# Mutations in an antibody Fv designed against a DUF4404 family protein

The target was a DUF4404 family protein from Gammaproteobacteria, or possibly one domain of it. The site was a helical surface where acidic side chains lay among aliphatic and basic ones. All structures and binding outcomes described here were computed, and none was measured.

Target sequence: MSNVDSLAEQHIRRYESRLEHLDELIGKVRSRLEAHPQREQHEKALADILARRDELQVRVDDVKLNHPQNLTEELEEDGPIMGIADAIAAELDALLKKLGA

Starting Fv: VH: EVQLVESGGGLVKPGGSLKLSCAASGFTLSSGTMSWVRQTPEKRLELVAHINPSDGSTYYPDTVKGRFTISRDNAKNTLYLQMSSLKSEDTAMYYCTRNLKYNFGIIYWGQGTTLTVSS VL: DIVMTQSHKFMSTSVGDRVSITCKASQDISSYLAWYQQRPGQSPKLLIYSASRRLTGVPDRFTGSGSGTDFTFTISSVQAEDLAVYYCQQYYSSLFTFGGGTKLEIK

Predicted complex (target, then binder):
């Protein structure tokens, strides 16, 4: 197995770990929103976050299928995909604080 | 490139049974919600069934509940629709479709396979 | 069950015109709404989701707006290739439902 294949696998696992973290945070936000008196004010922000999380998965699926030679570059720790994932996590954390985390 | 290829459509008499298949490539079936959506001769679009990867739950509208079963074989990356007790109003183009985890908007559609239920 | 109503089955327009297609939900669906284009002989194609977000690659002339129960899909400058049927779809419920469609004809 080449060093490139092993590195791409590492980046994919790091990305998958980030997605799992996003999905955990989303679950917490949804739970707190269920009974929150200002639910309507936050629902649009959550809907936007859900859309961006799904768009991120579409980007990664496209790289895997159509541009597999670019996986290592696209999934770099400081790259745009990880940056988007981290930004979404930060937004979810901020929303949780507003909801009484 | 994501592809969804349906097969198994045909002509069936009322009361008959048929199984549709959908071969998926370019993604793992477990990564997103899969659905069957039909388009009637009147051009109406109707959800027939979907399966949620998060909890494995299946959903059916009342018009097909108890008669249709959605299933998947992750090893073959294939989605199925088992149909029984077919009625003339089941006549339609059947699309295999994929939704994302949180958005049930359909980003991938197959080419469709036609079911005709007629005596 | 959430009923999606598109009040116009047909709309006629000319190349270069602005056209708007409406969709009404039988209950509040927040922004969980998608718009599809179906050209003759083709499968439907997602254009807009979350009421107003364009899918990557969809031209800027296609926009969506609205929240709650009233939604609008607008083509700012109609092109010949925009001849199609347009469907709205709610996904507030896992038993998602579609509007009846609006066929755009170019004259």
């Amino acid at each position: 197995m080449s060093n490139v294949d092993s590195l791409a696998e590492q980046h994919i696992r790091r990305y998958e770990s980030r997605l799992e973290h996003l999905d955990e945070l989303i679950g917490k936000v949804r739970s707190r929103l269920e009974a929150h008196p200002q639910r309507e004010q936050h629902e649009k922000a959550l809907a936007d976050i859900l859309a961006r999380r799904d768009e991120l998965q579409v980007r990664v699926d496209d790289v895997k299928l159509n541009h597999p030679q670019n996986l290592t570059e696209e999934l770099e720790e400081d790259g745009p995909i990880m940056g988007i994932a981290d930004a979404i996590a930060a937004e979810l954390d901020a929303l949780l604080k507003k909801l009484g985390a | 490139e994501v592809q969804l290829v349906e097969s198994g459509g045909g002509l069936v008499k009322p009361g008959g049974s048929l199984k549709l298949s959908c071969a998926a490539s370019g993604f793992t079936l477990s990564s997103g919600t899969m659905s069957w959506v039909r388009q009637t001769p009147e051009k109406r679009l109707e959800l027939v069934a979907h399966i949620n990867p998060s909890d494995g739950s299946t959903y059916y509208p009342d018009t097909v509940k108890g008669r249709f079963t959605i299933s998947r074989d992750n090893a073959k990356n294939t989605l199925y629709l088992q149909m029984s007790s077919l009625k003339s109003e089941d006549t339609a183009m059947y699309y295999c479709t994929r939704n994302l985890k949180y958005n049930f908007g359909i980003i991938y559609w197959g080419q469709g396979t036609t079911l005709t239920v007629s005596s | 069950d959430i009923v999606m109503t598109q009040s116009h089955k047909f709309m006629s327009t000319s190349v270069g015109d602005r056209v708007s297609i409406t969709c009404k939900a039988s209950q509040d669906i927040s922004s969980y709404l998608a718009w599809y284009q179906q050209r003759p002989g083709q499968s439907p194609k997602l254009l807009i989701y979350s009421a107003s977000r364009r899918l990557t690659g969809v031209p800027d002339r296609f926009t969506g707006s609205g929240s709650g129960t009233d939604f609008t899909f607008t083509i700012s400058s109609v092109q010949a290739e925009d001849l199609a049927v347009y469907y709205c779809q709610q996904y507030y419920s896992s038993l998602f439902t579609f509007g009846g469609g609006t066929k755009l004809e170019i004259k």

Residues are numbered sequentially along each chain. In the starting model, CDR-H3 reached from target D23 across D54 and V58 to D61, while the light chain met target E43, D48, A51 and E55. Each variant was made from, and compared with, the best design so far, termed the parent sequence.

## Light-chain Y49V

Light-chain Y49, a framework residue, packed against target A51 and E55 and hydrogen-bonded to E55. Relative to the parent sequence, Y49V was predicted to leave binding essentially unchanged. Valine made no persistent target contact, suggesting that the tyrosine's interactions contributed little net benefit in this pose. The mutation was not carried forward.

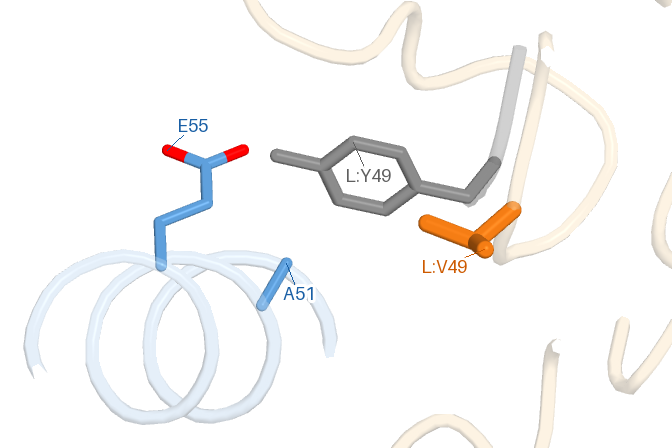
Light-chain Y49V beside target A51 and E55, with the old side chain in gray, the new one in orange and target residues in blue. In every panel, a dashed line is a polar contact in that particular model; the text goes by what most predictions agree on, which may be fewer bonds.

## Light-chain T56Y

Light-chain T56, in CDR-L2, had no stable contact with the target. With T56Y, predicted binding went up. The tyrosine also lacked a stable contact, so the contacts did not explain the gain. This variant became the parent sequence.

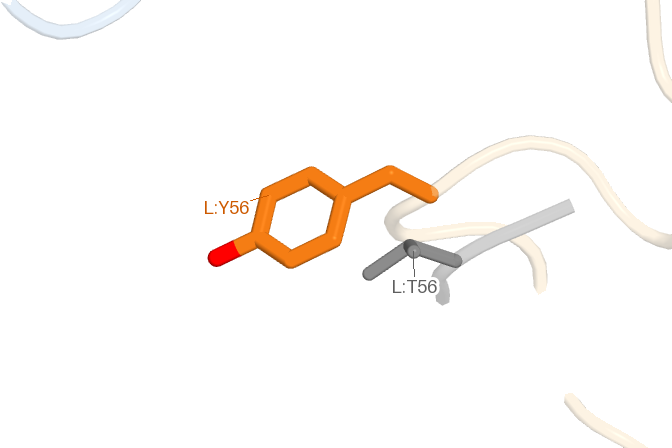
Light-chain T56Y, with no target residue near enough to be drawn.

## Heavy-chain N103T/light-chain R53N

Heavy-chain N103, in CDR-H3, hydrogen-bonded to target D54 through both backbone and side chain. Light-chain R53, in CDR-L2, formed salt bridges with target D48 and E55 and rested against A51. In the modelling, N103T/R53N appeared to compromise binding, and the pair was dropped.

Threonine preserved the bonds to D54 and added packing against target A51 and D54. The new asparagine hydrogen-bonded to E55 but could not form salt bridges, and light-chain Y49 lost contact with A51. The missing charge was a plausible cause, although this variant could not separate the two mutations.

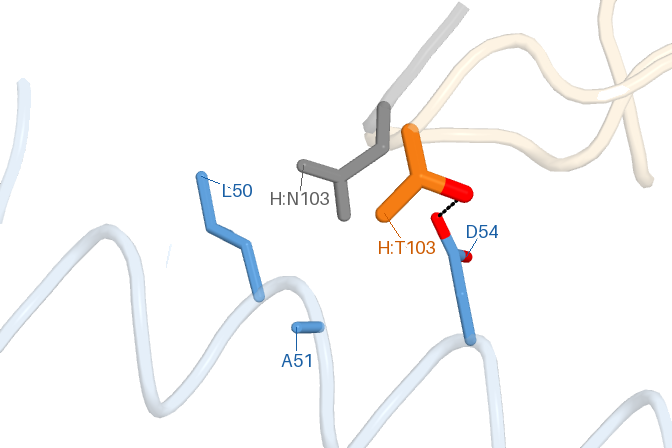
Heavy-chain N103T with target L50, A51 and D54.

## Heavy-chain Y102F

Heavy-chain Y102, in CDR-H3, packed against target D23, I26, R30, L50, R53 and D54. Its hydroxyl bonded to D23 and its backbone to D54. The Y102F form was predicted to perform far worse than the parent sequence and was not kept.

Phenylalanine retained the packing and the backbone bond but lacked the hydroxyl for D23. Heavy-chain K101 and N103 each lost a hydrogen bond to D54, while heavy-chain E1 gained contact with target L65. The hydroxyl probably both satisfied the carboxylate and helped position the loop.

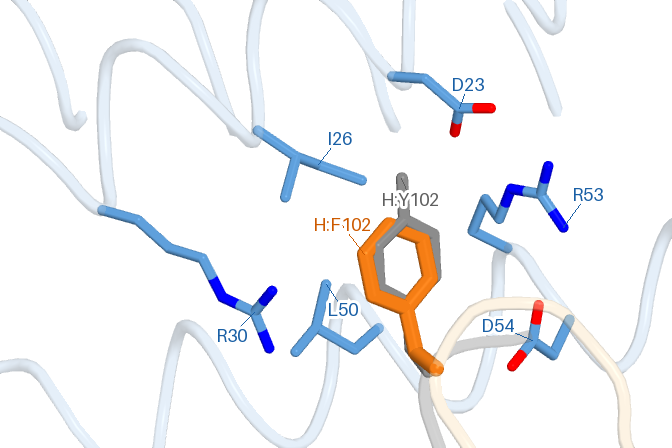
Heavy-chain Y102F among target D23, I26, R30, L50, R53 and D54.

## Light-chain R53A

R53A shortened the light-chain arginine that paired with target D48 and E55 and touched A51. It produced weaker predicted binding and was discarded. Alanine made no lasting target contact, which suggested that, in this pose, the arginine's reach and charge were useful beside the two carboxylates.

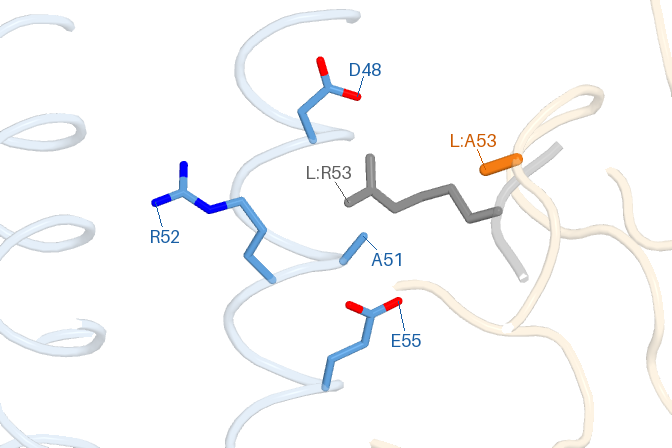
Light-chain R53A near target D48, A51, R52 and E55.

## Heavy-chain Y102K

Y102K placed a flexible cation at the heavy-chain position where tyrosine bonded to target D23 and lay against I26, R30, L50, R53 and D54. It was predicted to make a much poorer binder than the parent sequence, and no reliable pose emerged. Lysine could in principle pair with D23, but it lacked the ring's packing surface and might have been repelled by target R30 and R53. Tyrosine was retained.

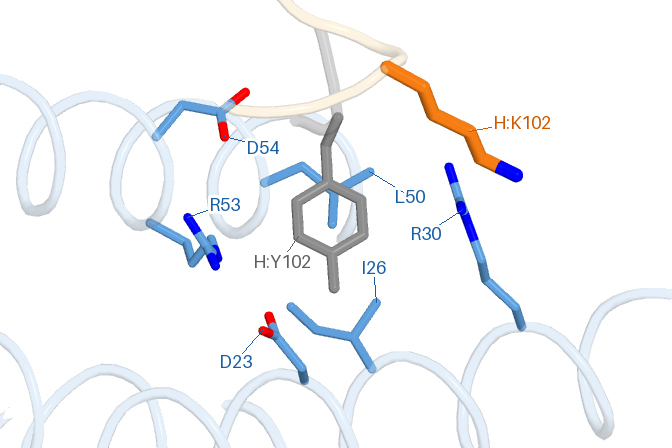
Heavy-chain Y102K laid onto the earlier design's pose, with target D23, I26, R30, L50, R53 and D54.

## Light-chain R53N

Light-chain R53N was next tested alone, replacing the arginine that bridged to target D48 and E55. Predicted binding fell sharply, and the mutation was rejected. Asparagine only grazed target A51 and E55, again consistent with a cost for losing the salt bridges in this pose. The contacts did not explain why it fared worse than alanine. The smaller loss in the earlier double variant hinted that heavy-chain N103T had partly compensated.

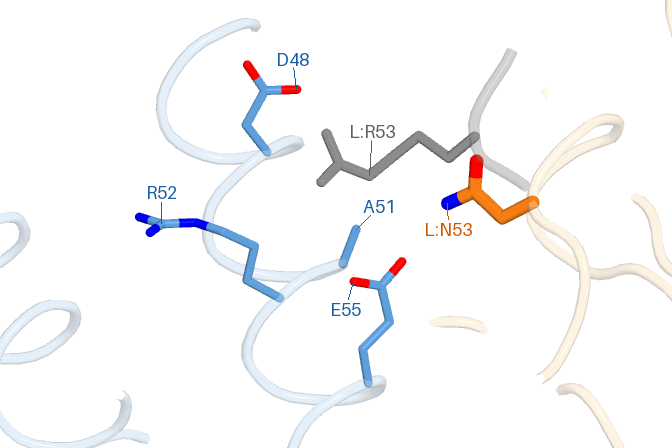
Light-chain R53N near target D48, A51, R52 and E55.

## Heavy-chain K101I

Heavy-chain K101, in CDR-H3, packed against target D23 and R53, forming a salt bridge with the former while lying near the positive charge of the latter. Its backbone bonded to target D54. Computationally, K101I appeared to be neutral, and the parent sequence stood. Isoleucine kept only the backbone bond. The lysine's attraction to D23 may have been offset by repulsion from target R53, leaving little to lose.

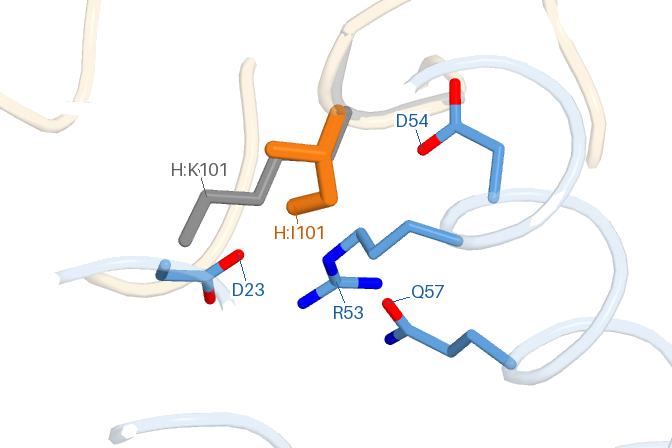
Heavy-chain K101I with target D23, R53, D54 and Q57.

## Heavy-chain G105L/light-chain R53F

Heavy-chain G105, in CDR-H3, had no persistent target contact, whereas light-chain R53 engaged target D48, A51 and E55. The G105L/R53F form was predicted to perform far better than the parent sequence and replaced it.

Leucine only brushed target V58 and phenylalanine made no stable contact, but the pose shifted. Heavy-chain V2 now packed against target K64, and backbone hydrogen bonds linked heavy-chain G26 to K64 and heavy-chain S31 to target R53. Heavy-chain K101 lost both its salt bridge to D23 and its unfavorable proximity to the charge of target R53, and heavy-chain N103 lost its side-chain bond to D54.

The gain probably arose from this repositioning, in which the light-chain arginine's salt bridges were evidently dispensable. Neither mutation was tested alone, so neither could be credited individually.

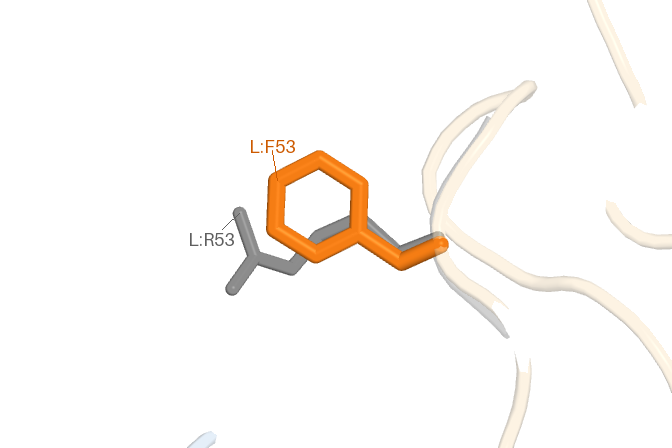
Light-chain R53F, with the old binder laid onto the new pose and no target residue near enough to be drawn.

## Heavy-chain S31K

Heavy-chain S31, in CDR-H1, had a backbone hydrogen bond with target R53. S31K produced much weaker predicted binding and was not adopted.

Lysine packed against target E16, bonded to its backbone and formed a salt bridge with E20, but the bond to target R53 was gone. In the heavy chain, K101 regained its salt bridge to D23 and N103 its bond to D54, while R98 lost packing on target D61 and K101 its backbone bond to D54. The long side chain seemed to have disturbed the fit by more than the new pairings repaid.

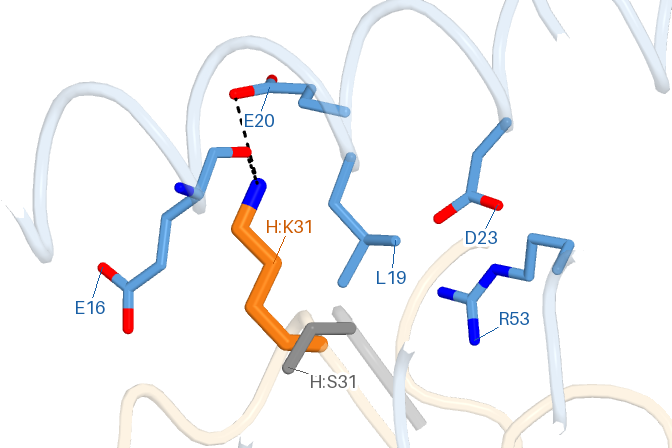
Heavy-chain S31K with target E16, L19, E20, D23 and R53.

## Heavy-chain Y108N

Heavy-chain Y108, at the end of CDR-H3, packed against target D61 and L65 and hydrogen-bonded to the D61 backbone. Y108N was predicted to leave a far poorer binder than the parent sequence and was set aside. The variant could not be placed confidently on the target. Asparagine was probably too short and polar to cover L65 while reaching the same backbone.

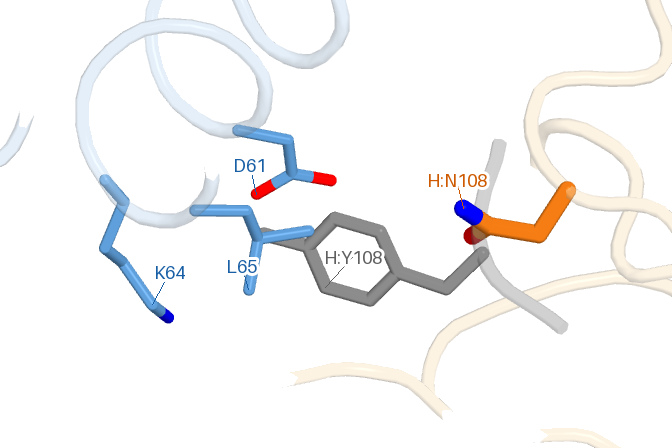
Heavy-chain Y108N beside target D61, K64 and L65.

## Light-chain Y56Q

In the current parent sequence, light-chain Y56 packed against H67, in a target loop. With Y56Q, computed binding dropped steeply, and no dependable pose was obtained. Both threonine and glutamine had thus ranked below tyrosine, suggesting a preference for a ring here, although contact with H67 could not account for the original gain. Tyrosine was kept.

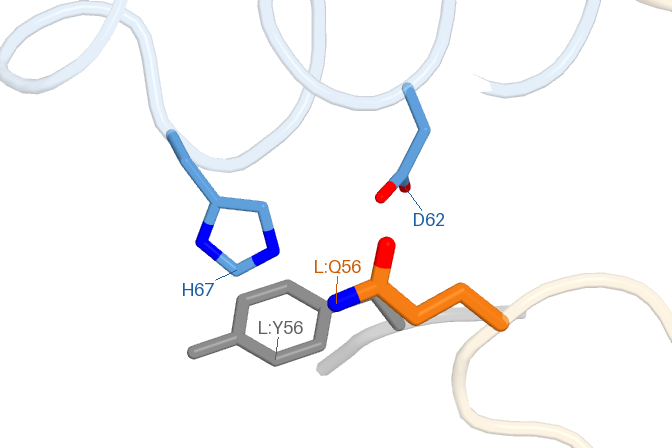
Light-chain Y56Q near target D62 and H67.

## Heavy-chain I107L

Heavy-chain I107, in CDR-H3, lay against target V58 and D61. In the calculations, I107L appeared to compromise binding severely, and it was not retained. Leucine touched the same two residues, so the contacts offered no explanation. Isoleucine's β-branched shape may have mattered for the fit or for the loop's conformation.

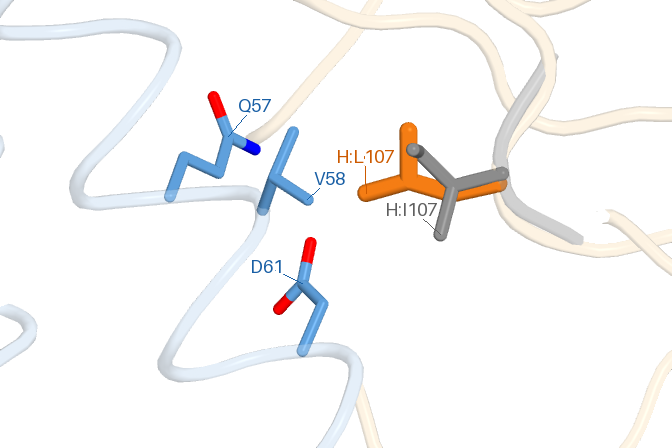
Heavy-chain I107L with target Q57, V58 and D61.

## Heavy-chain F27Q

Heavy-chain F27, in CDR-H1, made only glancing contact with target E16 and K64. The F27Q form was predicted to perform much worse than the parent sequence and was discarded.

Glutamine packed against K64, and new contacts joined heavy-chain T28 to K64, S30 to target Q57 and K101 to target D23. However, heavy-chain V2 and G26 lost their contacts with K64, and S31 its bond to target R53. Phenylalanine here commonly supports the CDR-H1 fold, so its role was probably structural.

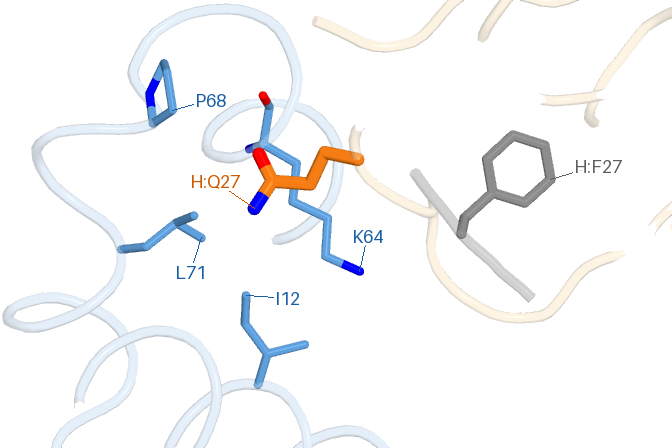
Heavy-chain F27Q with target I12, K64, P68 and L71, the old binder laid onto the new pose.

## Heavy-chain G26D

Heavy-chain G26, in CDR-H1, had a backbone hydrogen bond with target K64. G26D produced far weaker modelled binding and was rejected. Aspartate kept that bond but formed no salt bridge with K64, while heavy-chain K101 again approached target D23 and the like charge of target R53. The contacts explained little of the loss, though glycine may have allowed a backbone geometry that strained aspartate.

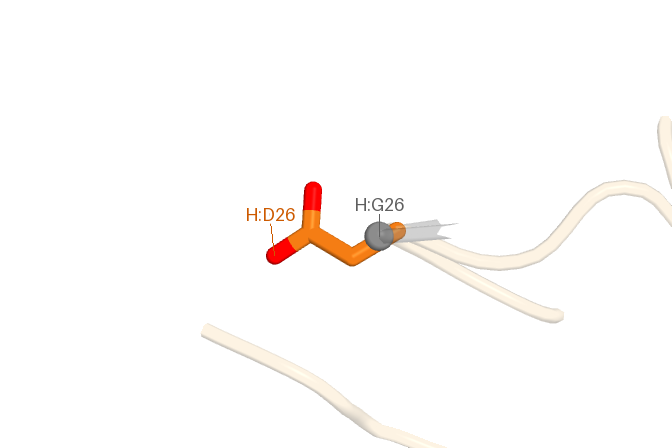
Heavy-chain G26D, with no target residue within drawing range.

## Heavy-chain S31E

S31E introduced a negative charge at the heavy-chain serine whose backbone bonded to target R53. Relative to the parent sequence, it was predicted to give a much poorer binder and was not kept.

Glutamate formed a salt bridge with target K64 but lay near the like charge of target E16. The bond to target R53 disappeared, as did that between heavy-chain G26 and K64, while heavy-chain K101 paired with D23 again. Since lysine had also fared badly, side-chain length seemed a likelier problem than the sign of the charge.

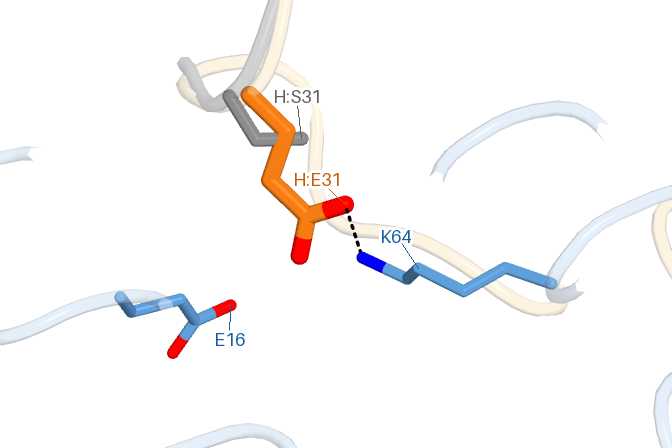
Heavy-chain S31E with target E16 and K64, the old binder laid onto the new pose.

## Overall best design and the target's preferences

The best design combined heavy-chain G105L with light-chain R53F/T56Y. Its predicted binding was far better than that of the starting Fv, and its interface was modelled with confidence.

Final Fv: VH: EVQLVESGGGLVKPGGSLKLSCAASGFTLSSGTMSWVRQTPEKRLELVAHINPSDGSTYYPDTVKGRFTISRDNAKNTLYLQMSSLKSEDTAMYYCTRNLKYNFLIIYWGQGTTLTVSS VL: DIVMTQSHKFMSTSVGDRVSITCKASQDISSYLAWYQQRPGQSPKLLIYSASFRLYGVPDRFTGSGSGTDFTFTISSVQAEDLAVYYCQQYYSSLFTFGGGTKLEIK

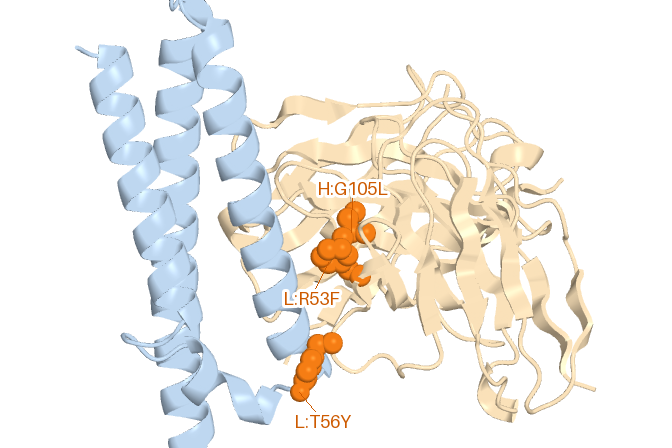
The whole final complex, with the target in pale blue, the binder in pale orange and side chains that differ from the start as orange spheres.

The predictions favored an interface carried by CDR-H3. Heavy-chain position 102 called for tyrosine, its ring against target I26, R30, L50 and R53 and its hydroxyl on D23. Heavy-chain 107 favored isoleucine over V58, and 108 tyrosine over D61 and L65. Heavy-chain R98 paired with target D61 and L100 covered V58, although neither was varied.

At the edges, the models favored tyrosine at light-chain 56, near target H67, and a CDR-H1 that kept G26, F27 and a small S31, allowing backbone bonds to target K64 and R53. Heavy-chain L105 and light-chain F53 were supported only as a pair. Light-chain Y49 and heavy-chain K101 tolerated aliphatic replacements, but were tested only before the pose shifted.

The predictions argued against replacing the interface tyrosines at heavy-chain 102 and 108 or light-chain 56, and against adding charge at heavy-chain 26 or 31. Despite the acidic site, additional salt bridges were no assurance of stronger predicted binding, and preserving aromatic packing and backbone hydrogen bonds appeared to matter more.